The binder covered a helical surface of the head-to-tail connector complex protein, where alanines, methionines and a leucine formed a nonpolar patch bordered by charged side chains. All structures and effects on binding described here were computed, not measured in an experiment.

Target sequence: MRITWVIEDHGSDEATAETADGAAEALAAGVRQAYRDYDTATVAHVMLNVVAPLRMQLVTDGRFEVERGRTWEARIGGIFVTLSPN

Starting sequence of the 94-residue minibinder: DELYEKVKKAFRELLNEDVNREELREFMKKLKEYIKEIIKDRVKNEEIRELMENILEQVKELFKEKDKDSAKKKLIFLYISVIEILQIIMEEEQ

Predicted structure:
């Protein structure tokens, strides 16, 4: 499966993974990389209040949709995520 | 960090199995004490400490949850939150 994320005012990136859990980890790593020059408190808020909710939806609703050959997407806090079948 | 890997493994085992309420209760008690210890010993940033306190509230809410499906969703979210905050704490220590 393929995951794409767009961070408002910062850019976009993508990764491939075999599982929704792997895609969720790639999202987290990608967002951390995008915020690498920010202070720890800002990174912590993004990861816990934006990325964690996105990861939870990704491994539940996103997995369900992709296992059925459909594209899934969500947006929280300026981060837009798309999960698609390979 | 050996504690990070131990926590990650324990959550994955719990999430992959049909765990009885006694096993879940014992795991959540251990996790609560672990989080309190980290707050005391390893967290200096006040905003990170507040986020850790919010995670403790998630643990408390999971204890109260009687619906099996809702409890599993809360457990998944708790896992993700713990993993994310532990990574931030480990990076700040370096």
């Amino acid at each position: 499966m393929r995951i794409t994320w767009v961070i408002e005012d910062h850019g976009s990136d993508e990764a491939t993974a075999e599982t929704a859990d792997g895609a969720a980890e790639a999202l987290a790593a990608g967002v951390r990389q995008a915020y690498r020059d920010y202070d720890t408190a800002t990174v912590a808020h993004v990861m816990l209040n934006v990325v964690a909710p996105l990861r939870m939806q990704l491994v539940t609703d996103g997995r369900f949709e992709v296992e059925r050959g459909r594209t899934w997407e969500a947006r929280i806090g300026g981060i837009f995520v798309t999960l698609s079948p390979n | 960090d050996e504690l990070y890997e131990k926590v990650k493994k324990a959550f994955r085992e719990l999430l992959n199995e049909d765990v009885n309420r006694e096993e879940l209760r014992e795991f959540m008690k251990k996790l609560k004490e672990y989080i309190k210890e980290i707050i005391k010993d390893r967290v200096k940033n006040e905003e990170i400490r507040e986020l850790m306190e919010n995670i403790l509230e998630q643990v408390k809410e999971l204890f109260k949850e009687k619906d099996k499906d809702s409890a599993k969703k809360k457990l998944i979210f708790l896992y993700i939150s713990v993993i994310e905050i532990l990574q931030i704490i480990m990076e700040e220590e370096q």

The binder's helix 4 supplied most of the interface, lying across target residues A44, M47, L48, A52 and M56 and pairing with the target's R32 and R55. Helix 3 met the stretch from T40 to L48 of the target, and helix 1 reached the target's E25. Each trial made substitutions in the parent sequence, meaning the best design up to that point.

## Trial 1: V7→I and L51→H

Binder V7, in helix 1, had no stable contact with the target, while L51, in helix 3, rested against target A44 and L48. Together, V7→I and L51→H improved predicted binding, and both were carried forward.

H51 kept the leucine's partners, I7 gained none, and binder I88 picked up target V43. A small adjustment in packing may have helped, but neither substitution could be credited alone.

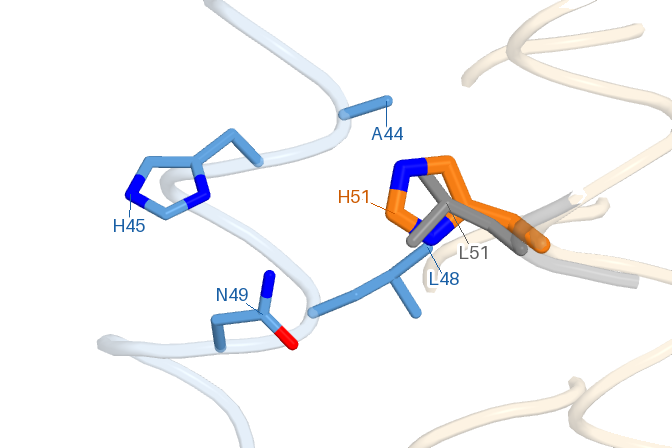
L51→H is shown with the old side chain in gray, the new one in orange, and target A44, H45, L48 and N49 in blue. Throughout, dashed lines are the polar contacts of just the one model drawn; the text goes by what most predictions agree on, which may be fewer bonds.

## Trial 2: I80→W and E84→Q

In helix 4, binder I80 lay against target A52, R55 and M56. Binder E84 formed salt bridges with target R32 and R55 and touched M47. The I80→W, E84→Q variant was predicted to engage the target about as strongly as the parent sequence, which was retained.

W80 lost M56, and binder Q87 let go of R32. Q84 hydrogen-bonded to R55 and the M47 backbone, perhaps offsetting the missing salt bridges.

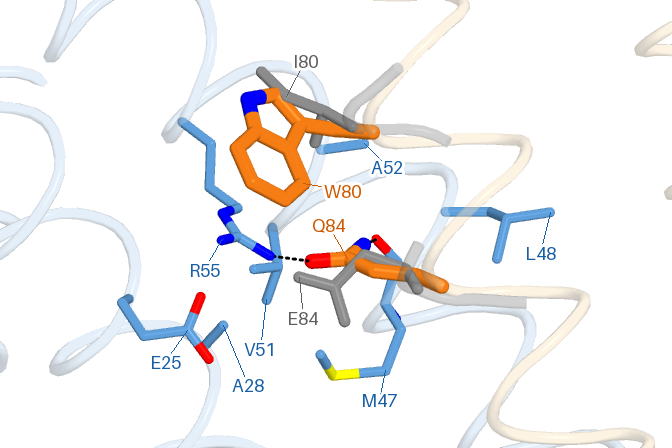
I80→W and E84→Q are shown with target M47, A52 and R55.

## Trial 3: I88→V and E91→D

Further along helix 4, binder I88 contacted target V43, A44 and M47, whereas E91 had no regular partner. Introducing I88→V and E91→D brought an improvement in modelled binding, and the pair entered the parent sequence.

The smaller V88 kept only A44. D91 formed a salt bridge with target R32, which lost its hydrogen bond to binder Q87. The new charge pair was a plausible source of the gain, although the valine may have contributed.

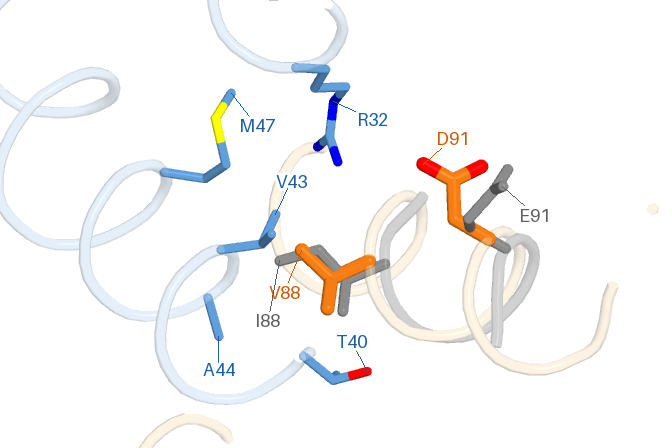
I88→V and E91→D appear beside target R32, V43, A44 and M47.

## Trial 4: H51→I and I85→Q

Binder H51 and I85 approached target L48 from helices 3 and 4, with H51 also touching A44. Against the parent sequence, the computed outcome of H51→I with I85→Q was strongly negative, and the pair was dropped.

Neither new residue held a stable contact, and binder D91 lost its salt bridge to target R32. Uncovering L48 was probably costly, since polar glutamine is a poor partner for leucine.

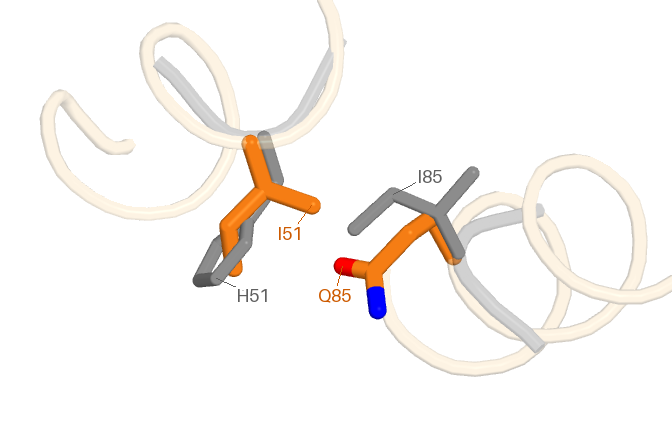
H51→I and I85→Q are shown with the old binder laid onto the new pose and no target residue near enough to draw.

## Trial 5: I80→L and I83→T

Binder I80 sat against target A52, R55 and M56, while I83, a turn along helix 4, only grazed R32 and R55. I80→L with I83→T weakened predicted binding and was not kept.

L80 lost A52, and T83 brushed only R32. Binder R12 and H51 also parted from target E25 and A44, respectively. Leucine branches differently from isoleucine and threonine is smaller, so the binder may have settled less snugly.

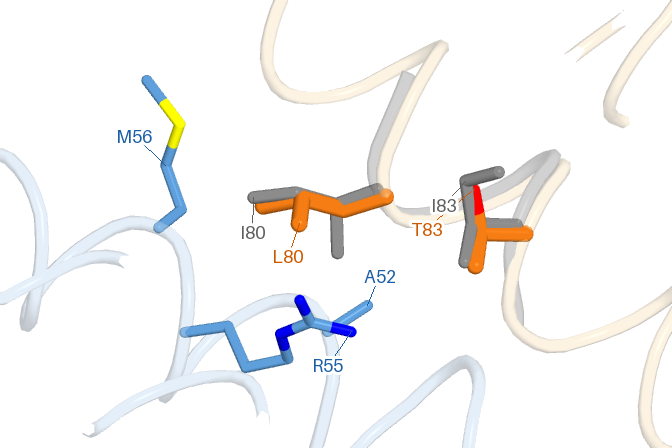
I80→L and I83→T are drawn with target A52, R55 and M56.

## Trial 6: F77→I and E84→K

Binder F77, in helix 4, covered target A52, P53 and M56, and E84 bridged target R32 and R55. The F77→I, E84→K variant was predicted to engage the target far less strongly than the parent sequence and was discarded.

It could not be placed reliably, leaving its contacts unknown. A lysine between two arginines would probably be repelled, and removing the aromatic ring may have added to the damage.

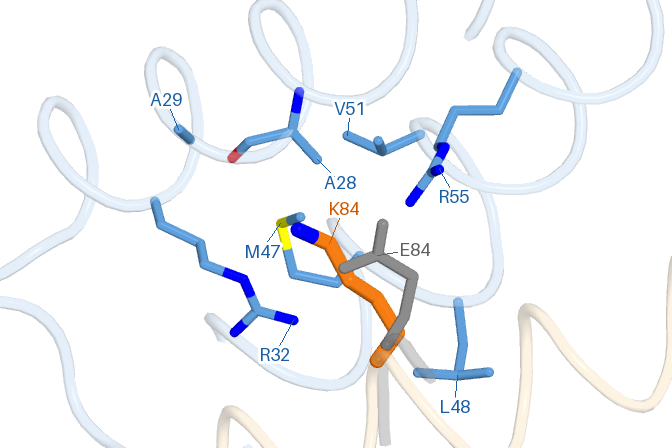
E84→K is shown with the variant laid onto the earlier design's pose, near target R32, M47 and R55.

## Trial 7: E84→V and Q87→Y

Binder E84 paired with target R32 and R55, while Q87, a turn away, leaned on R32. Introducing E84→V and Q87→Y produced a steep decline in modelled binding, so the parent sequence stood.

No dependable bound arrangement emerged. Valine's side chain cannot hydrogen-bond to either arginine, and the bulky tyrosine may have crowded R32.

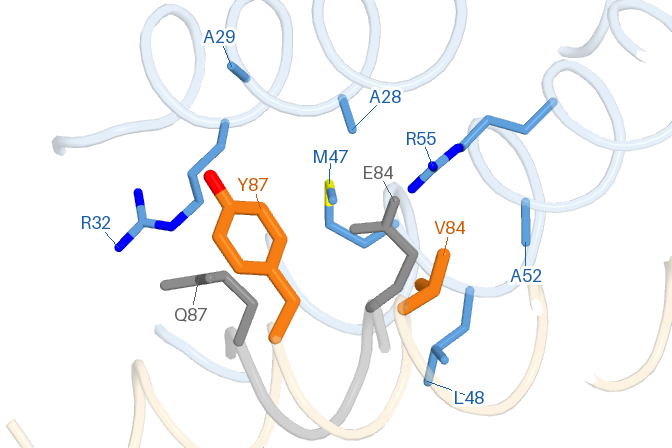
E84→V and Q87→Y appear with target R32, M47 and R55.

## Trial 8: R12→K and N45→L

Binder R12, in helix 1, formed a salt bridge with target E25, and the loop residue N45 skimmed target A41. The computed outcome of R12→K with N45→L was negative relative to the parent sequence, and neither was adopted.

K12 preserved the salt bridge and L45 settled against target T40, so the contacts did not explain the loss.

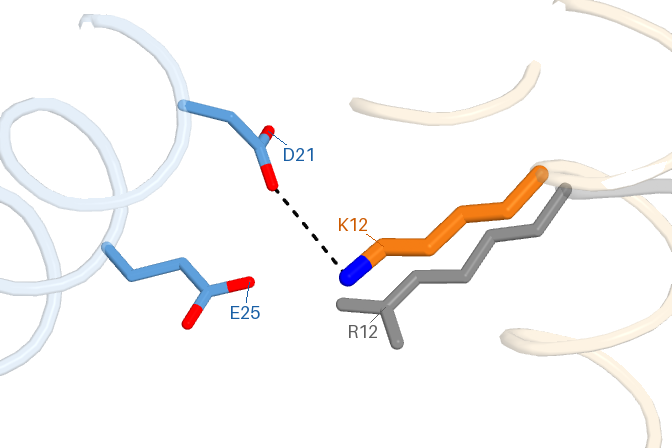
R12→K is shown beside target D21 and E25.

## Trial 9: E84→D and I85→F

Binder E84 reached target R32, M47 and R55, and its neighbor I85 touched target L48. E84→D with I85→F greatly weakened predicted binding and was rejected.

The shorter D84 held R55 and M47 but not R32, while F85 still met L48. Losing the R32 bridge had been tolerated in trial 2, so the ring's bulk or the aspartate's geometry may have mattered more.

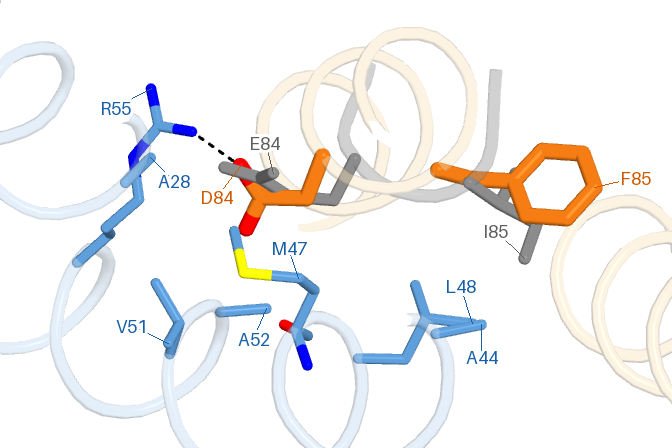
E84→D and I85→F are drawn with target M47, L48 and R55.

## Trial 10: E84→R and Q87→F

Binder E84 and Q87 both contacted target R32, with E84 also pairing with R55. In the model, the E84→R, Q87→F variant engaged the target much less strongly than the parent sequence did, and it was set aside.

Its position on the target was uncertain. As with lysine, a positive charge facing the arginines was a likely cause, though the phenylalanine's share could not be separated.

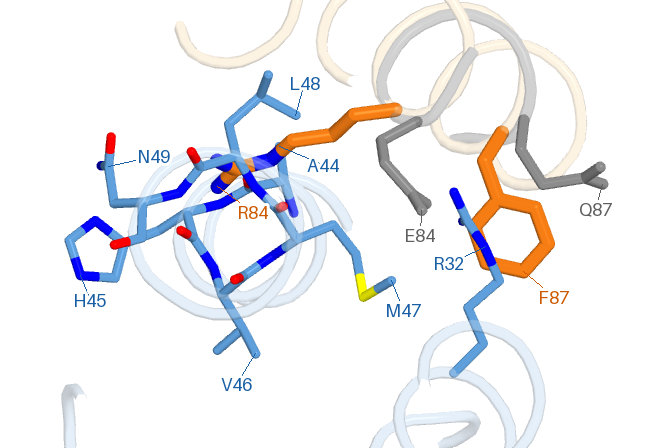
E84→R and Q87→F are shown with the variant laid onto the earlier design's pose, near target R32, M47 and L48.

## Trial 11: F11→Y and I48→V

Binder F11, in helix 1, made no lasting contact, and I48, in helix 3, rested on target T40. Introducing F11→Y and I48→V gave an improvement in predicted binding, and both joined the parent sequence.

Y11 lay against target D21 and hydrogen-bonded to it, while V48 only brushed T40 and A44. Binder L15 gained target D21 and V59. Binder E84 pressed against R55 but lost a backbone hydrogen bond with R32, and H51 left A44. The tyrosine hydroxyl may have anchored helix 1, although it was not tested alone.

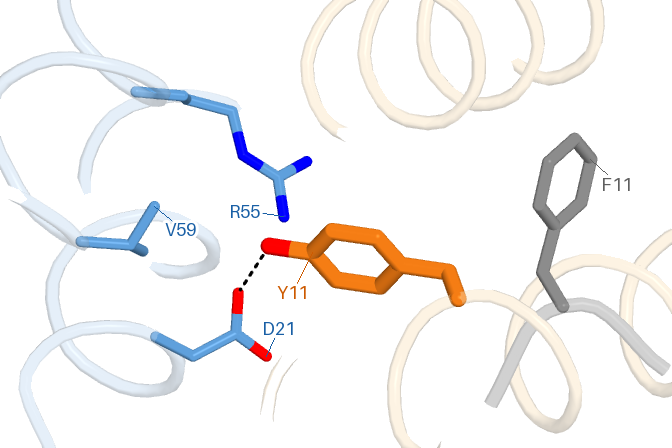
F11→Y appears with target D21, R55 and V59.

## Trial 12: I85→L and E92→D

Binder I85 now touched target A44 and L48, and E92, at the end of helix 4, hydrogen-bonded to target T40. Compared with the parent sequence, I85→L with E92→D was computed to be negative for binding and was dropped.

D92 kept the hydrogen bond, but L85 lost A44 and binder V88 lost target M47. This suggested that isoleucine's shape mattered as well as its hydrophobicity.

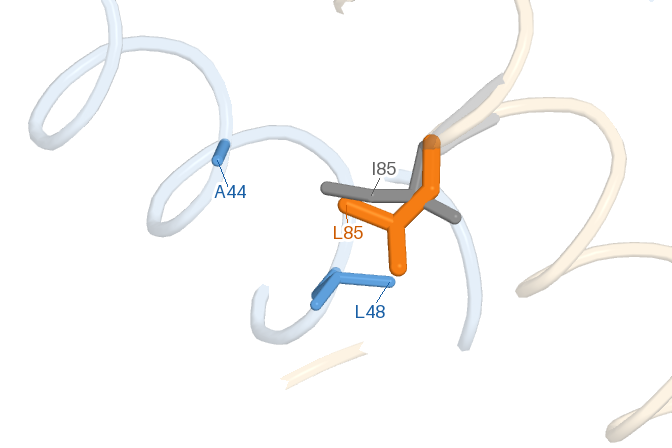
I85→L is shown with target A44 and L48.

## Trial 13: E84→S and E92→D

Binder E84 held its salt bridges with target R32 and R55, and E92 its hydrogen bond to target T40. E84→S with E92→D had essentially no effect on predicted binding, and the parent sequence remained.

S84 touched target M47, and both it and binder Q87 hydrogen-bonded to R55. D92 retained T40, binder V88 gained target V43, and binder K73 lost target M56. Neutral hydrogen bonds again appeared able to replace the salt bridges.

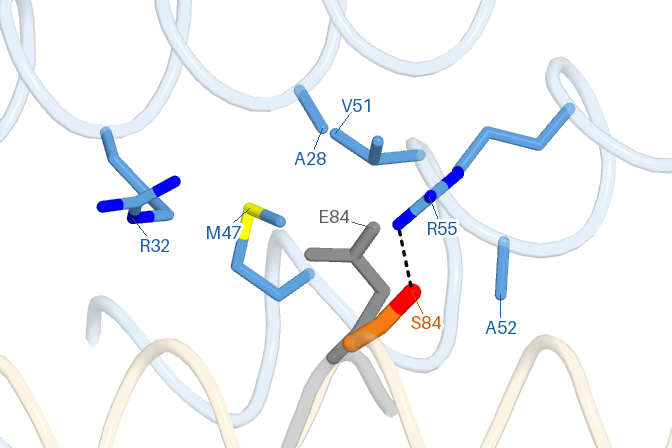
E84→S is drawn with target R32, M47 and R55.

## Trial 14: I80→P and V88→I

Binder I80 contacted target A52, R55 and M56, while V88 lay against target A44 and M47. The I80→P, V88→I variant was predicted to engage the target far less strongly than the parent sequence and was discarded.

P80 kept the same partners and I88 traded M47 for L48, but binder Y11 lost target D21. Proline lacks the backbone NH that a helix relies on, so it may have distorted helix 4 and shifted the binder.

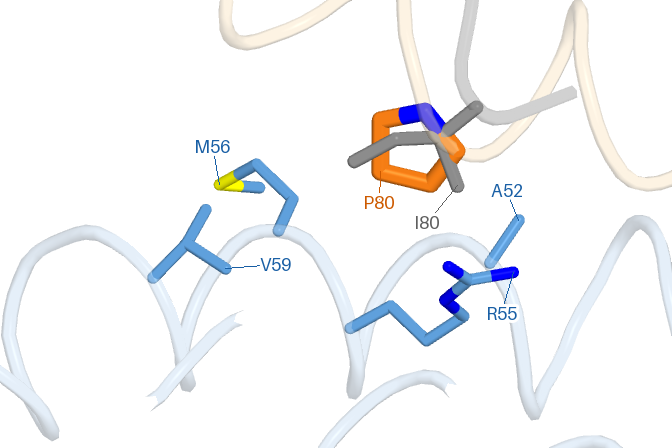
I80→P appears with target A52, R55, M56 and V59.

## Trial 15: K8→N and E84→D

Binder K8, in helix 1, paired with target E25, and E84 with target R32 and R55. Introducing K8→N and E84→D led to a decline in modelled binding, and neither was kept.

Both N8 and binder R12 were left without a bridge to E25. D84 kept R55 and hydrogen-bonded to the target's A52 backbone but lost R32, while binder I85 lost target L48. New hydrogen bonds from binder L15 and N16 to target R63 apparently did not compensate.

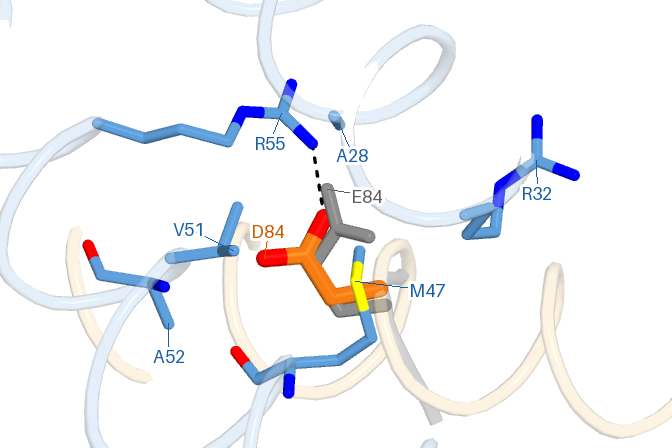
E84→D is shown with target R32, M47, A52 and R55.

## Trial 16: D41→E and H51→F

Binder D41, in helix 2, had no consistent contact, and H51 touched target L48. The computed outcome of D41→E with H51→F was roughly flat, leaving the parent sequence in place.

E41 found no partner, while F51 spread across target A44, H45 and L48. The broader contact brought no evident benefit, for reasons the structure did not reveal.

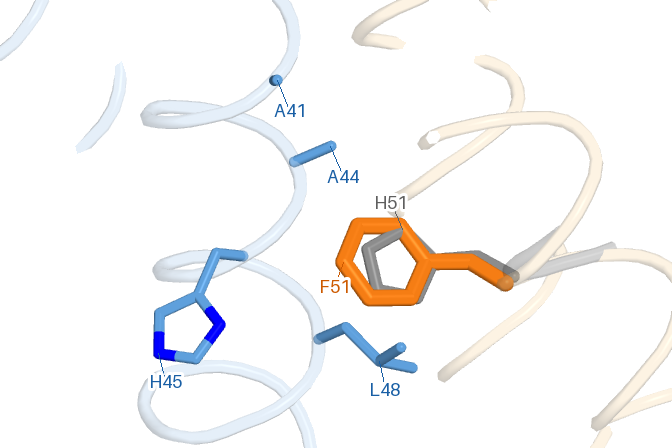
H51→F is drawn with target A41, A44, H45 and L48.

## Trial 17: E47→T and E92→D

Binder E47, in helix 3, rested on target A41, and E92 hydrogen-bonded to target T40. E47→T with E92→D left predicted binding about unchanged and was not carried forward.

Both shorter residues kept their contacts, suggesting that side-chain length mattered little at this edge.

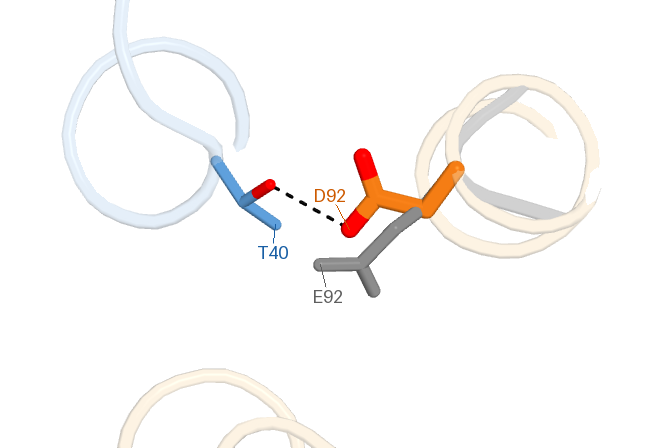
E92→D appears beside target T40.

## The final design and what the predictions favored

The best design came from trial 11 and carried V7→I, F11→Y, I48→V, L51→H, I88→V and E91→D. It was predicted to bind far better than the starting design, with a confidently modelled interface.

Final sequence: DELYEKIKKAYRELLNEDVNREELREFMKKLKEYIKEIIKDRVKNEEVREHMENILEQVKELFKEKDKDSAKKKLIFLYISVIEILQVIMDEEQ

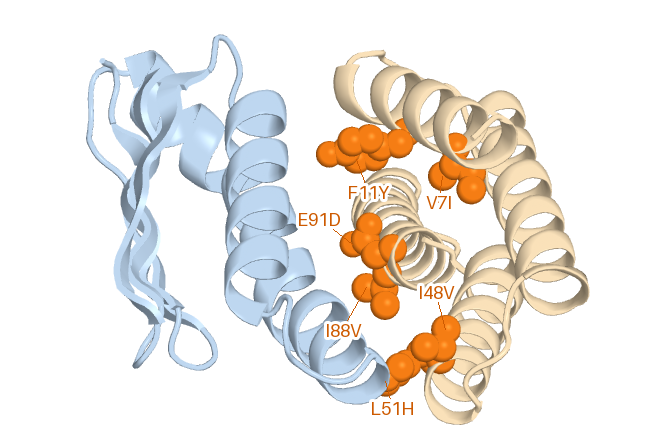
The whole final complex is shown with the target in pale blue, the binder in pale orange, and side chains that differ from the start as orange spheres.

The predictions favored a closely fitted nonpolar face on an unbroken helix 4. Binder I76, F77 and I80 covered the area around target A52 and M56, while I85 and V88 covered target A44, M47 and L48. Histidine or phenylalanine served at binder position 51.

Around this core, they favored polar partners: binder K8 and R12 for target E25, Y11 for target D21, D91 for target R32, and either acidic residue at 92 for target T40. Position 84 suited glutamate, with glutamine and serine tolerated in variants where they hydrogen-bonded to target R55.

The predictions disfavored variants with lysine, arginine, valine or aspartate at binder position 84, proline or leucine at 80, or glutamine, phenylalanine or leucine at 85. Because substitutions came in pairs, the firmest warnings were those that recurred: avoid a positive charge facing the target's R32 and R55, and avoid disturbing the isoleucine that covered its L48.